# Mutating a minibinder against bacterial phospholipase D

Target, bacterial phospholipase D (possibly a single domain): MGLFGSSSPAPAEAYFSPGMACLQQIVHRFVSVRKTVDVCVFTITDDRIASAILAAHRRKVALRIITDNDKAFDLGSDIARFQDAGIAVKIDRTPAHMHHKFAIFDRARLVNGSYNWTRSATDVNAENIIDTGDPALVTAFAAEFERLWKSL

Starting binder: DRDRDRDGDRERHRRERRRLKEEFGLSELEVEVYLPVMVLLPPPASPEAALRVARQLIAEYAQ

In silico complex, binder last:
Amino acid sequence: MGLFGSSSPAPAEAYFSPGMACLQQIVHRFVSVRKTVDVCVFTITDDRIASAILAAHRRKVALRIITDNDKAFDLGSDIARFQDAGIAVKIDRTPAHMHHKFAIFDRARLVNGSYNWTRSATDVNAENIIDTGDPALVTAFAAEFERLWKSL
Amino acid sequence: DRDRDRDGDRERHRRERRRLKEEFGLSELEVEVYLPVMVLLPPPASPEAALRVARQLIAEYAQ
Repeated sequence: MGLFGSSSPAPAEAYFSPGMACLQQIVHRFVSVRKTVDVCVFTITDDRIASAILAAHRRKVALRIITDNDKAFDLGSDIARFQDAGIAVKIDRTPAHMHHKFAIFDRARLVNGSYNWTRSATDVNAENIIDTGDPALVTAFAAEFERLWKSL
Repeated sequence: DRDRDRDGDRERHRRERRRLKEEFGLSELEVEVYLPVMVLLPPPASPEAALRVARQLIAEYAQ
């Protein structure tokens, strides 16, 4: 923690798919997180990521999840698993889609990009994420998360 | 459609969970901790290696 969390922000890095790089970075953040995750992701269907979310919850990490209503009730939905485990989940019920794909780890790291949390985003689609500790970006996305969380 | 992807993904996950319990002897908690990190690690060289990693993770997460 202190080795990488000195007075300057940790470097921003980009990852791309198809391939495992985006998935691996997202899972790495869930495995490493200590206190909180705010997730704002349009589609969450990849069981590898769902397992990482559930493991973080079992470790008592405080999780909040916003996702889109079109995917919450699909067959095989991971959203039902999160709700059953007691994770705080809010579903966008508006006609316009909530199309974000970001998560904030320990109020210090932002993962954001085009990458839905799906197996097709790993295996087929050309997607990207940026992983950054930039405090200005973390603050801006945390405010957007709160705006959505309170409105739902 | 994405429904087929979910069914296949869930079945692969169930098989891997069962393998970890039955072939590698991991407890339910050990599986829950190890399964997510398998994406980040090479395949374990032995059941003992997998157990060591799972137990190390449990100890680290308890801090």

Every verdict on binding here comes from scoring a predicted complex, so both structures and outcomes are computed, not measured.

## 1. Asp9Leu/Leu35Val

Asp9Leu/Leu35Val is predicted to bind worse than the starting design. Binder Asp9 forms a salt bridge with target Arg119 and a hydrogen bond to the Asp47 backbone, while binder Leu35 only grazes target Ser51. Leucine cannot replace those polar bonds, a possible cause, though the mutant has no reliable pose.

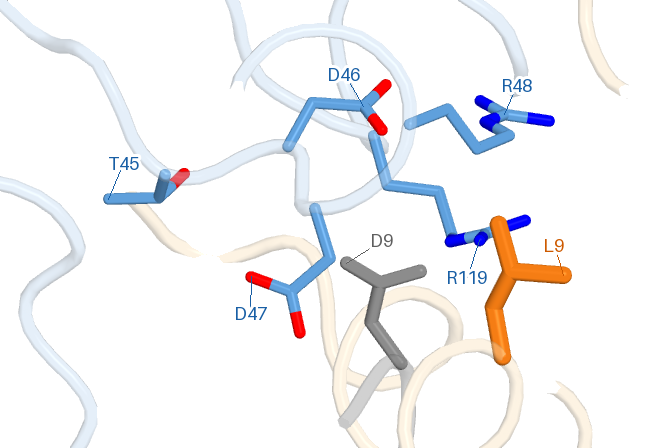
Asp9Leu overlaid on the earlier pose near target Asp47 and Arg119, with the old side chain gray, the new one orange and target residues blue. Here and below, any dashes link polar atoms that lie close in one sampled model; some don't hold up in repeat predictions, and the text doesn't count them.

## 2. Pro36Val/Val39Leu/Tyr61Gln

Pro36Val/Val39Leu/Tyr61Gln scores below the starting design. In the binder's second helix, Pro36 rests against target Ser51 and Ala52, and Val39 against target Leu23, Gln24 and Arg48; in the third, Tyr61 meets target Arg59. Larger side chains may crowd the second helix, but the mutant's placement is too uncertain to tell.

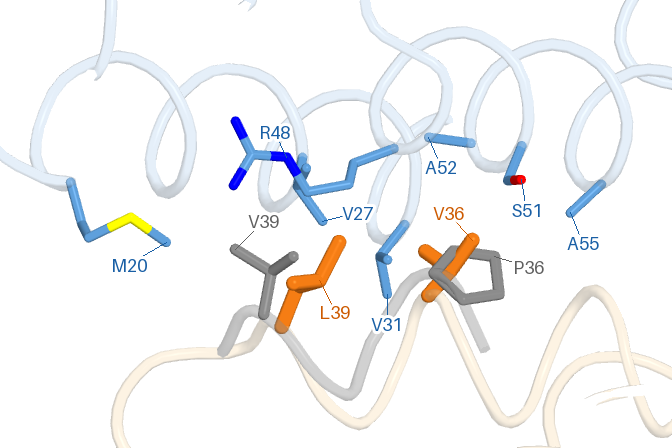
Val39Leu and Pro36Val near target Val27, Arg48, Ser51 and Ala52.

## 3. Arg6Leu/Arg10Asn

With Arg6Leu/Arg10Asn, the design is less likely to bind, by the model. Binder Arg6 originally pairs with target Asp74, and binder Arg10 with target Asp47 and Asp78. Neutral replacements give up these salt bridges, which may be why no dependable pose emerges.

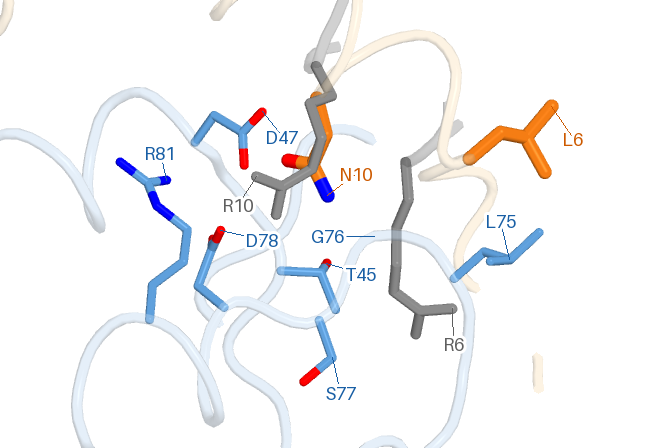
Arg10Asn and Arg6Leu with target Asp47, Gly76 and Asp78.

## 4. Asp9Ala/His13Ile/Leu29Ile

Asp9Ala/His13Ile/Leu29Ile scores far below the starting design. It removes the binder groups that bond to target Arg119 (Asp9) and Ser51 (His13), and reshapes the side chain lying against target Arg58 (Leu29). The polar losses are plausible causes, but the mutant cannot be placed reliably and the effects cannot be separated.

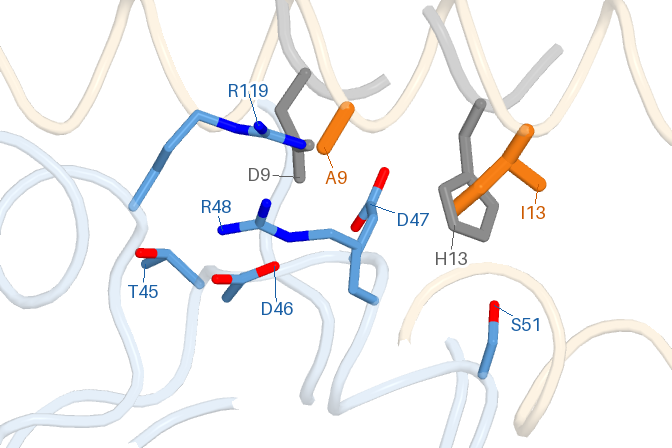
Asp9Ala and His13Ile overlaid on the earlier pose, near target Asp47, Ser51 and Arg119.

## 5. His13Tyr

On its own, His13Tyr is predicted to bind worse. His13, in the binder's first helix, lies against target Asp47 and hydrogen-bonds to Ser51. The longer tyrosine may not fit the starting arrangement, though there is no trustworthy pose to check.

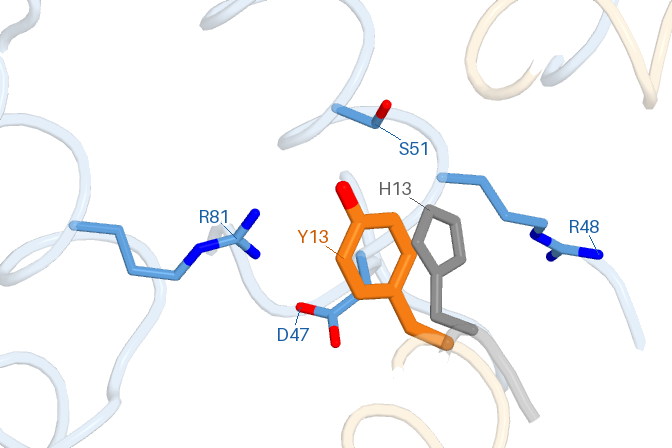
His13Tyr beside target Asp47, Ser51 and Arg81.

## 6. Arg10His/Pro36Leu/Leu40Ile

By the model, Arg10His/Pro36Leu/Leu40Ile is far less likely to bind than the starting design. Short and mostly neutral, histidine is a poor substitute for binder Arg10 in its salt bridges. The binder also adds bulk at position 36 and alters Leu40, which lies along target Gln24, Val27 and His28. With the pose unresolved, any of these could contribute.

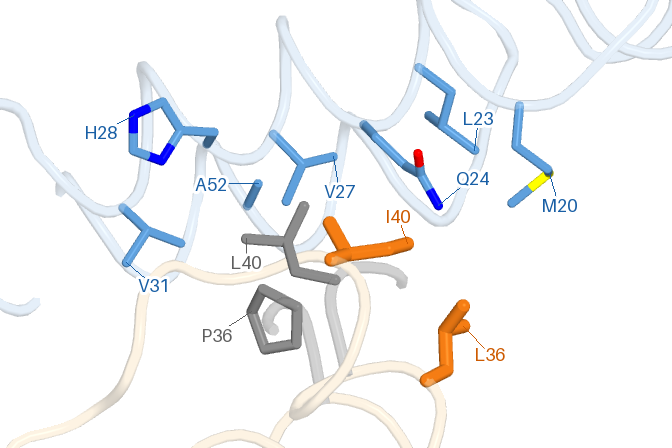
Leu40Ile and Pro36Leu near target Gln24, Val27, His28 and Ala52.

## 7. Arg12Asp/Glu32Ser

The Arg12Asp/Glu32Ser mutant scores below the starting design. Binder Arg12 sits close to target Arg119, so reversing its charge looks attractive, but the two also touch, as do binder Glu32 and target Arg58. Shorter side chains may sacrifice that packing; the model offers no firm pose.

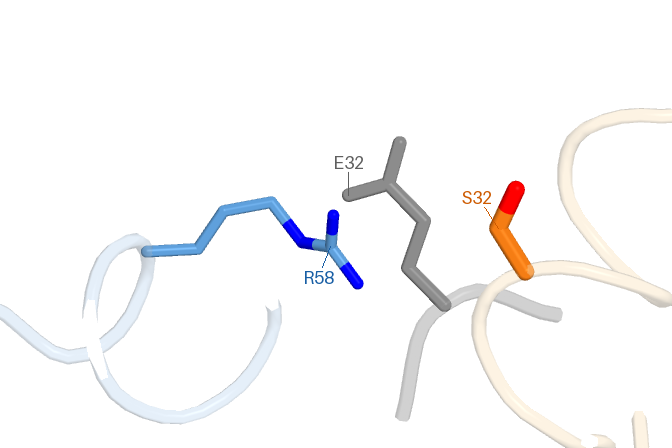
Glu32Ser next to target Arg58.

## 8. Leu35Phe

Leu35Phe is predicted to bind far better and becomes the best design so far. Where leucine only brushes target Ser51, the larger ring presses against it, and the pose shifts. Binder Glu32 gains a hydrogen bond to target Ser51 and contact with Leu54. Binder Arg6 loses its salt bridge, and Asp9 loses its bond to the target backbone but escapes the like charge of target Asp46. The benefit may come from this reseating as much as from the ring itself.

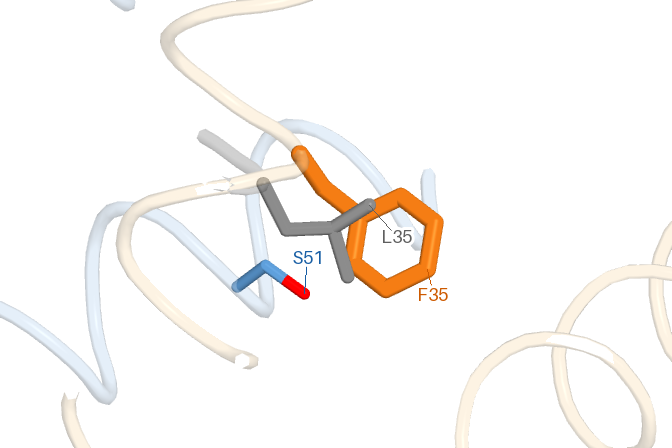
Leu35Phe beside target Ser51.

## 9. His13Tyr/Tyr61Trp

His13Tyr/Tyr61Trp scores above the Phe35 design and is carried forward. In the shifted pose, binder His13 merely touches target Asp47, whereas Tyr13 also lies against target Arg81 and hydrogen-bonds to it and Ser51. Binder Trp61 stays on target Arg59 but lacks tyrosine's bond to the Val31 backbone. Since His13Tyr alone scores lower in mutant 5, its value may depend on the new pose, or Trp61 may supply the gain.

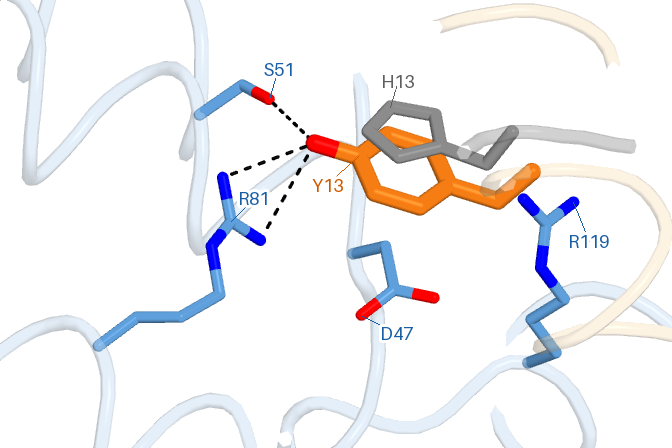
His13Tyr among target Asp47, Ser51, Arg81 and Arg119.

## 10. Glu32Asp/Pro42Gly/Ala45Lys

Glu32Asp/Pro42Gly/Ala45Lys scores about level with the best design so far and is not kept. Binder Asp32 retains glutamate's salt bridge to target Arg81 and adds one to Arg58, but gives up Ser51 and Leu54, perhaps an even trade. Binder loop positions 42 and 45 make no lasting target contact before or after.

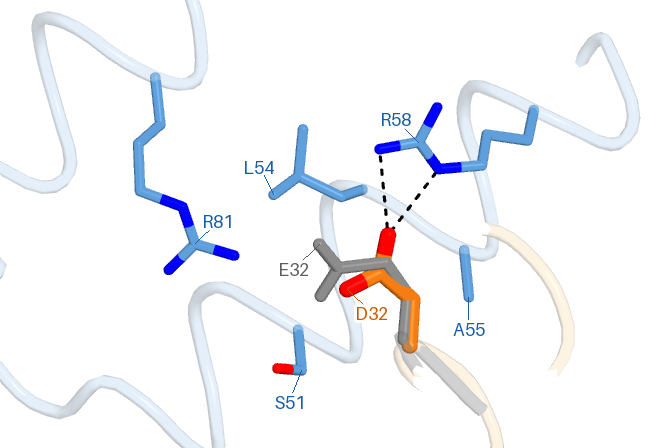
Glu32Asp with target Ser51, Leu54, Arg58 and Arg81.

## 11. Glu32Asp/Pro36Ala/Pro42Gly

Glu32Asp/Pro36Ala/Pro42Gly is more likely to bind, by the model, and all three mutations are kept. Binder Asp32 now bridges target Arg58 and Arg81 while preserving the Ser51 hydrogen bond. Binder Ala36 and Gly42 only skim the target, while binder Leu29 gains target Ala55 and binder Leu40 gains target Val31. Alanine may let the helix settle more comfortably than proline, but this mutant also lacks mutant 10's Ala45Lys, so its effect is not isolated.

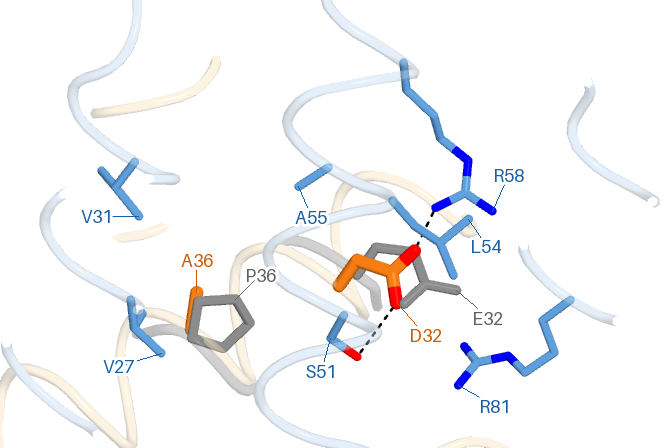
Glu32Asp and Pro36Ala near target Val31, Ser51, Arg58 and Arg81.

## 12. Asp5Tyr

Predicted binding is essentially unchanged by Asp5Tyr, so Asp5 stays. This binder loop residue hydrogen-bonds to target Thr45 and the backbones of Asp46 and Arg119, whereas tyrosine hardly reaches Thr45. A new salt bridge from binder Arg6 to target Asp123 may compensate.

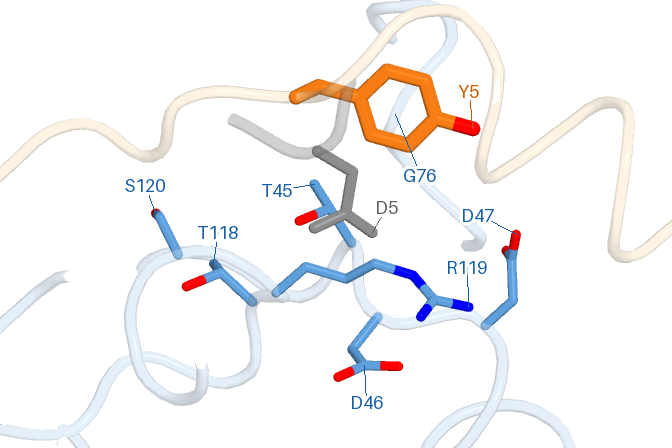
Asp5Tyr near target Thr45, Asp46 and Arg119.

## 13. Arg10Leu/Glu28Gln/Phe35Gln

Arg10Leu/Glu28Gln/Phe35Gln is predicted to bind far worse than the best design so far. Binder Leu10 loses arginine's salt bridges to target Asp47 and Asp78 and its bond to the Thr45 backbone. New contacts, binder Gln28 with target Arg58 and binder Gln35 with target Ser51, do not make up the difference. Abandoning the acidic patch is a likely cause, although removing the Phe35 ring may also matter.

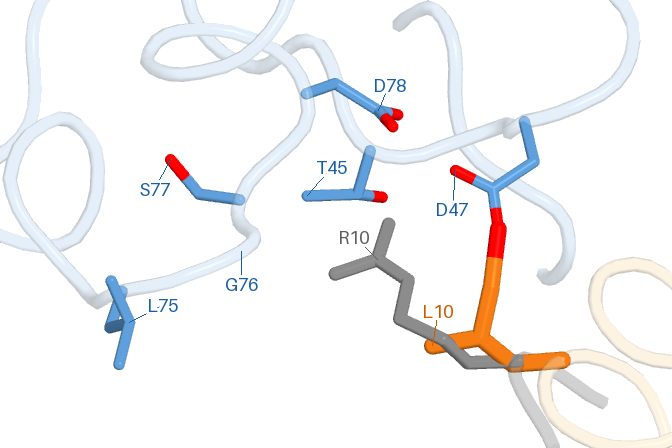
Arg10Leu with target Thr45, Asp47 and Asp78.

## 14. Arg2Thr

Arg2Thr scores about the same as the best design so far and is dropped. Binder Arg2 has only glancing contact with target Ser120 and Asn125, and threonine has none that persists. Nearby, binder Arg4 and Asp5 lose backbone hydrogen bonds at little cost, suggesting a tolerant terminus.

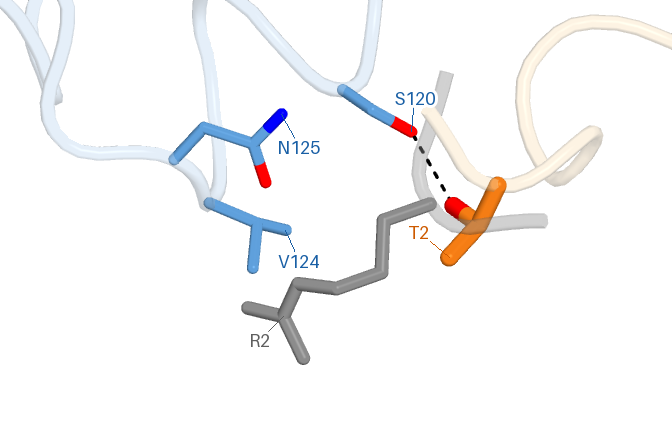
Arg2Thr near target Ser120, Val124 and Asn125.

## 15. Tyr13Ser

Tyr13Ser leaves the design far less likely to bind, by the model. Binder Ser13 hydrogen-bonds to target Asp47 but no longer reaches Ser51 or Arg81. This single mutation shows that Tyr13 matters in the current pose, probably because its ring provides packing while holding the hydroxyl out to both partners.

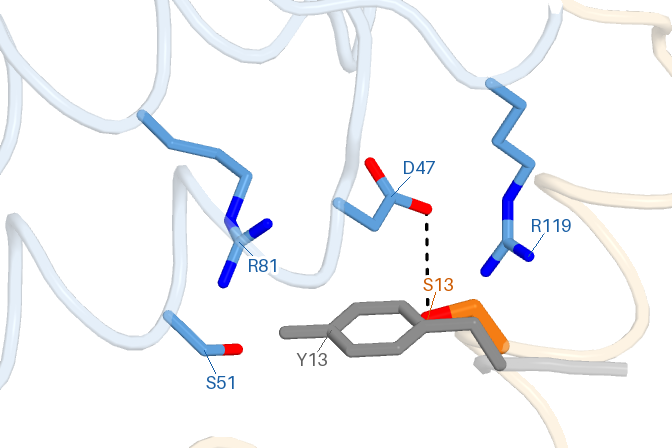
Tyr13Ser beside target Asp47, Ser51 and Arg81.

## 16. Tyr13Arg/Leu29Glu

Tyr13Arg/Leu29Glu scores below the best design so far. Binder Arg13 gains a salt bridge to target Asp47, but leaves Ser51 and Arg81 and approaches the positive Arg119. Binder Glu29 still touches target Arg58 but loses Ala55, and the binder's N-terminal loop sheds hydrogen bonds. The added ion pair apparently cannot repay these losses.

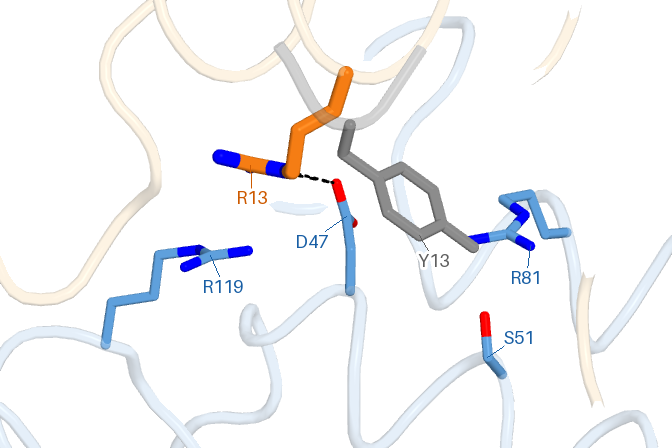
Tyr13Arg among target Asp47, Ser51, Arg81 and Arg119.

## 17. Asp3Glu

Asp3Glu is predicted to bind about as well as the best design so far and is not adopted. Binder Glu3 keeps the packing against target Asn116 and Thr118 and the hydrogen bond to Asn125, and remains near the negative Glu127. Its lost hydrogen bonds to target Asn116 and Thr118 seem to count for little.

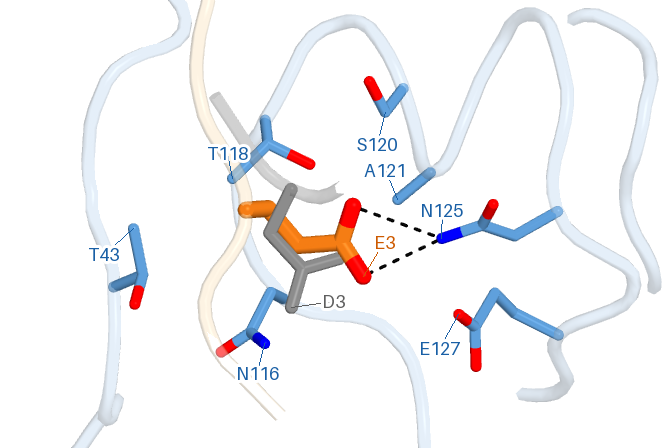
Asp3Glu near target Asn116, Thr118, Asn125 and Glu127.

## What the predictions favor

The best design overall carries His13Tyr/Glu32Asp/Leu35Phe/Pro36Ala/Pro42Gly/Tyr61Trp. It is predicted to bind far better than the start, with a confidently modelled interface.

Final binder: DRDRDRDGDRERYRRERRRLKEEFGLSELEVDVYFAVMVLLGPPASPEAALRVARQLIAEWAQ

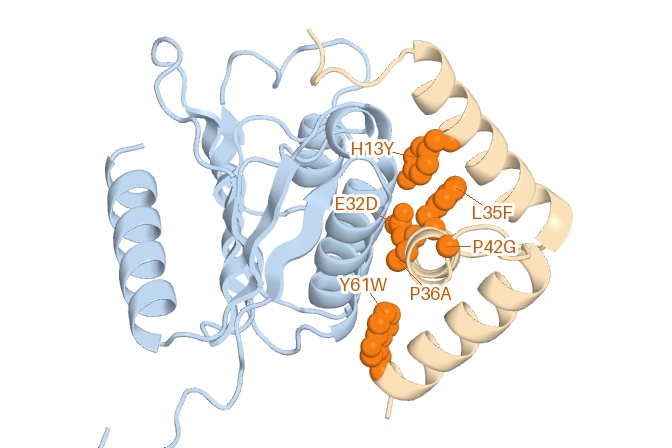
The final complex, with the target pale blue, the binder pale orange and side chains that differ from the start as orange spheres.

The predictions favor a binder that matches the charges around target Ser51. That means arginine at binder position 10 for target Asp47 and Asp78, tyrosine at 13 for target Ser51 and Arg81, and a carboxylate at 32 for target Arg58 and Arg81. Phenylalanine at 35 gives a large gain by itself, yet has little target contact in the final design, so direct packing does not fully explain it.

Around this center, the model favors nonpolar packing: binder Leu29 on target Ala55 and Arg58, binder Val39 and Leu40 along the target helix from Leu23 to Val31, and an aromatic ring at 61 against target Arg59. Small alanine suits binder position 36, while positions 2, 3 and 5 tolerate the substitutions tried.

The clearest change to avoid is shortening binder Tyr13. Mutants that replace binder Arg10 or Asp9, or enlarge position 36, also score lower, though always alongside other mutations, so those warnings are less certain.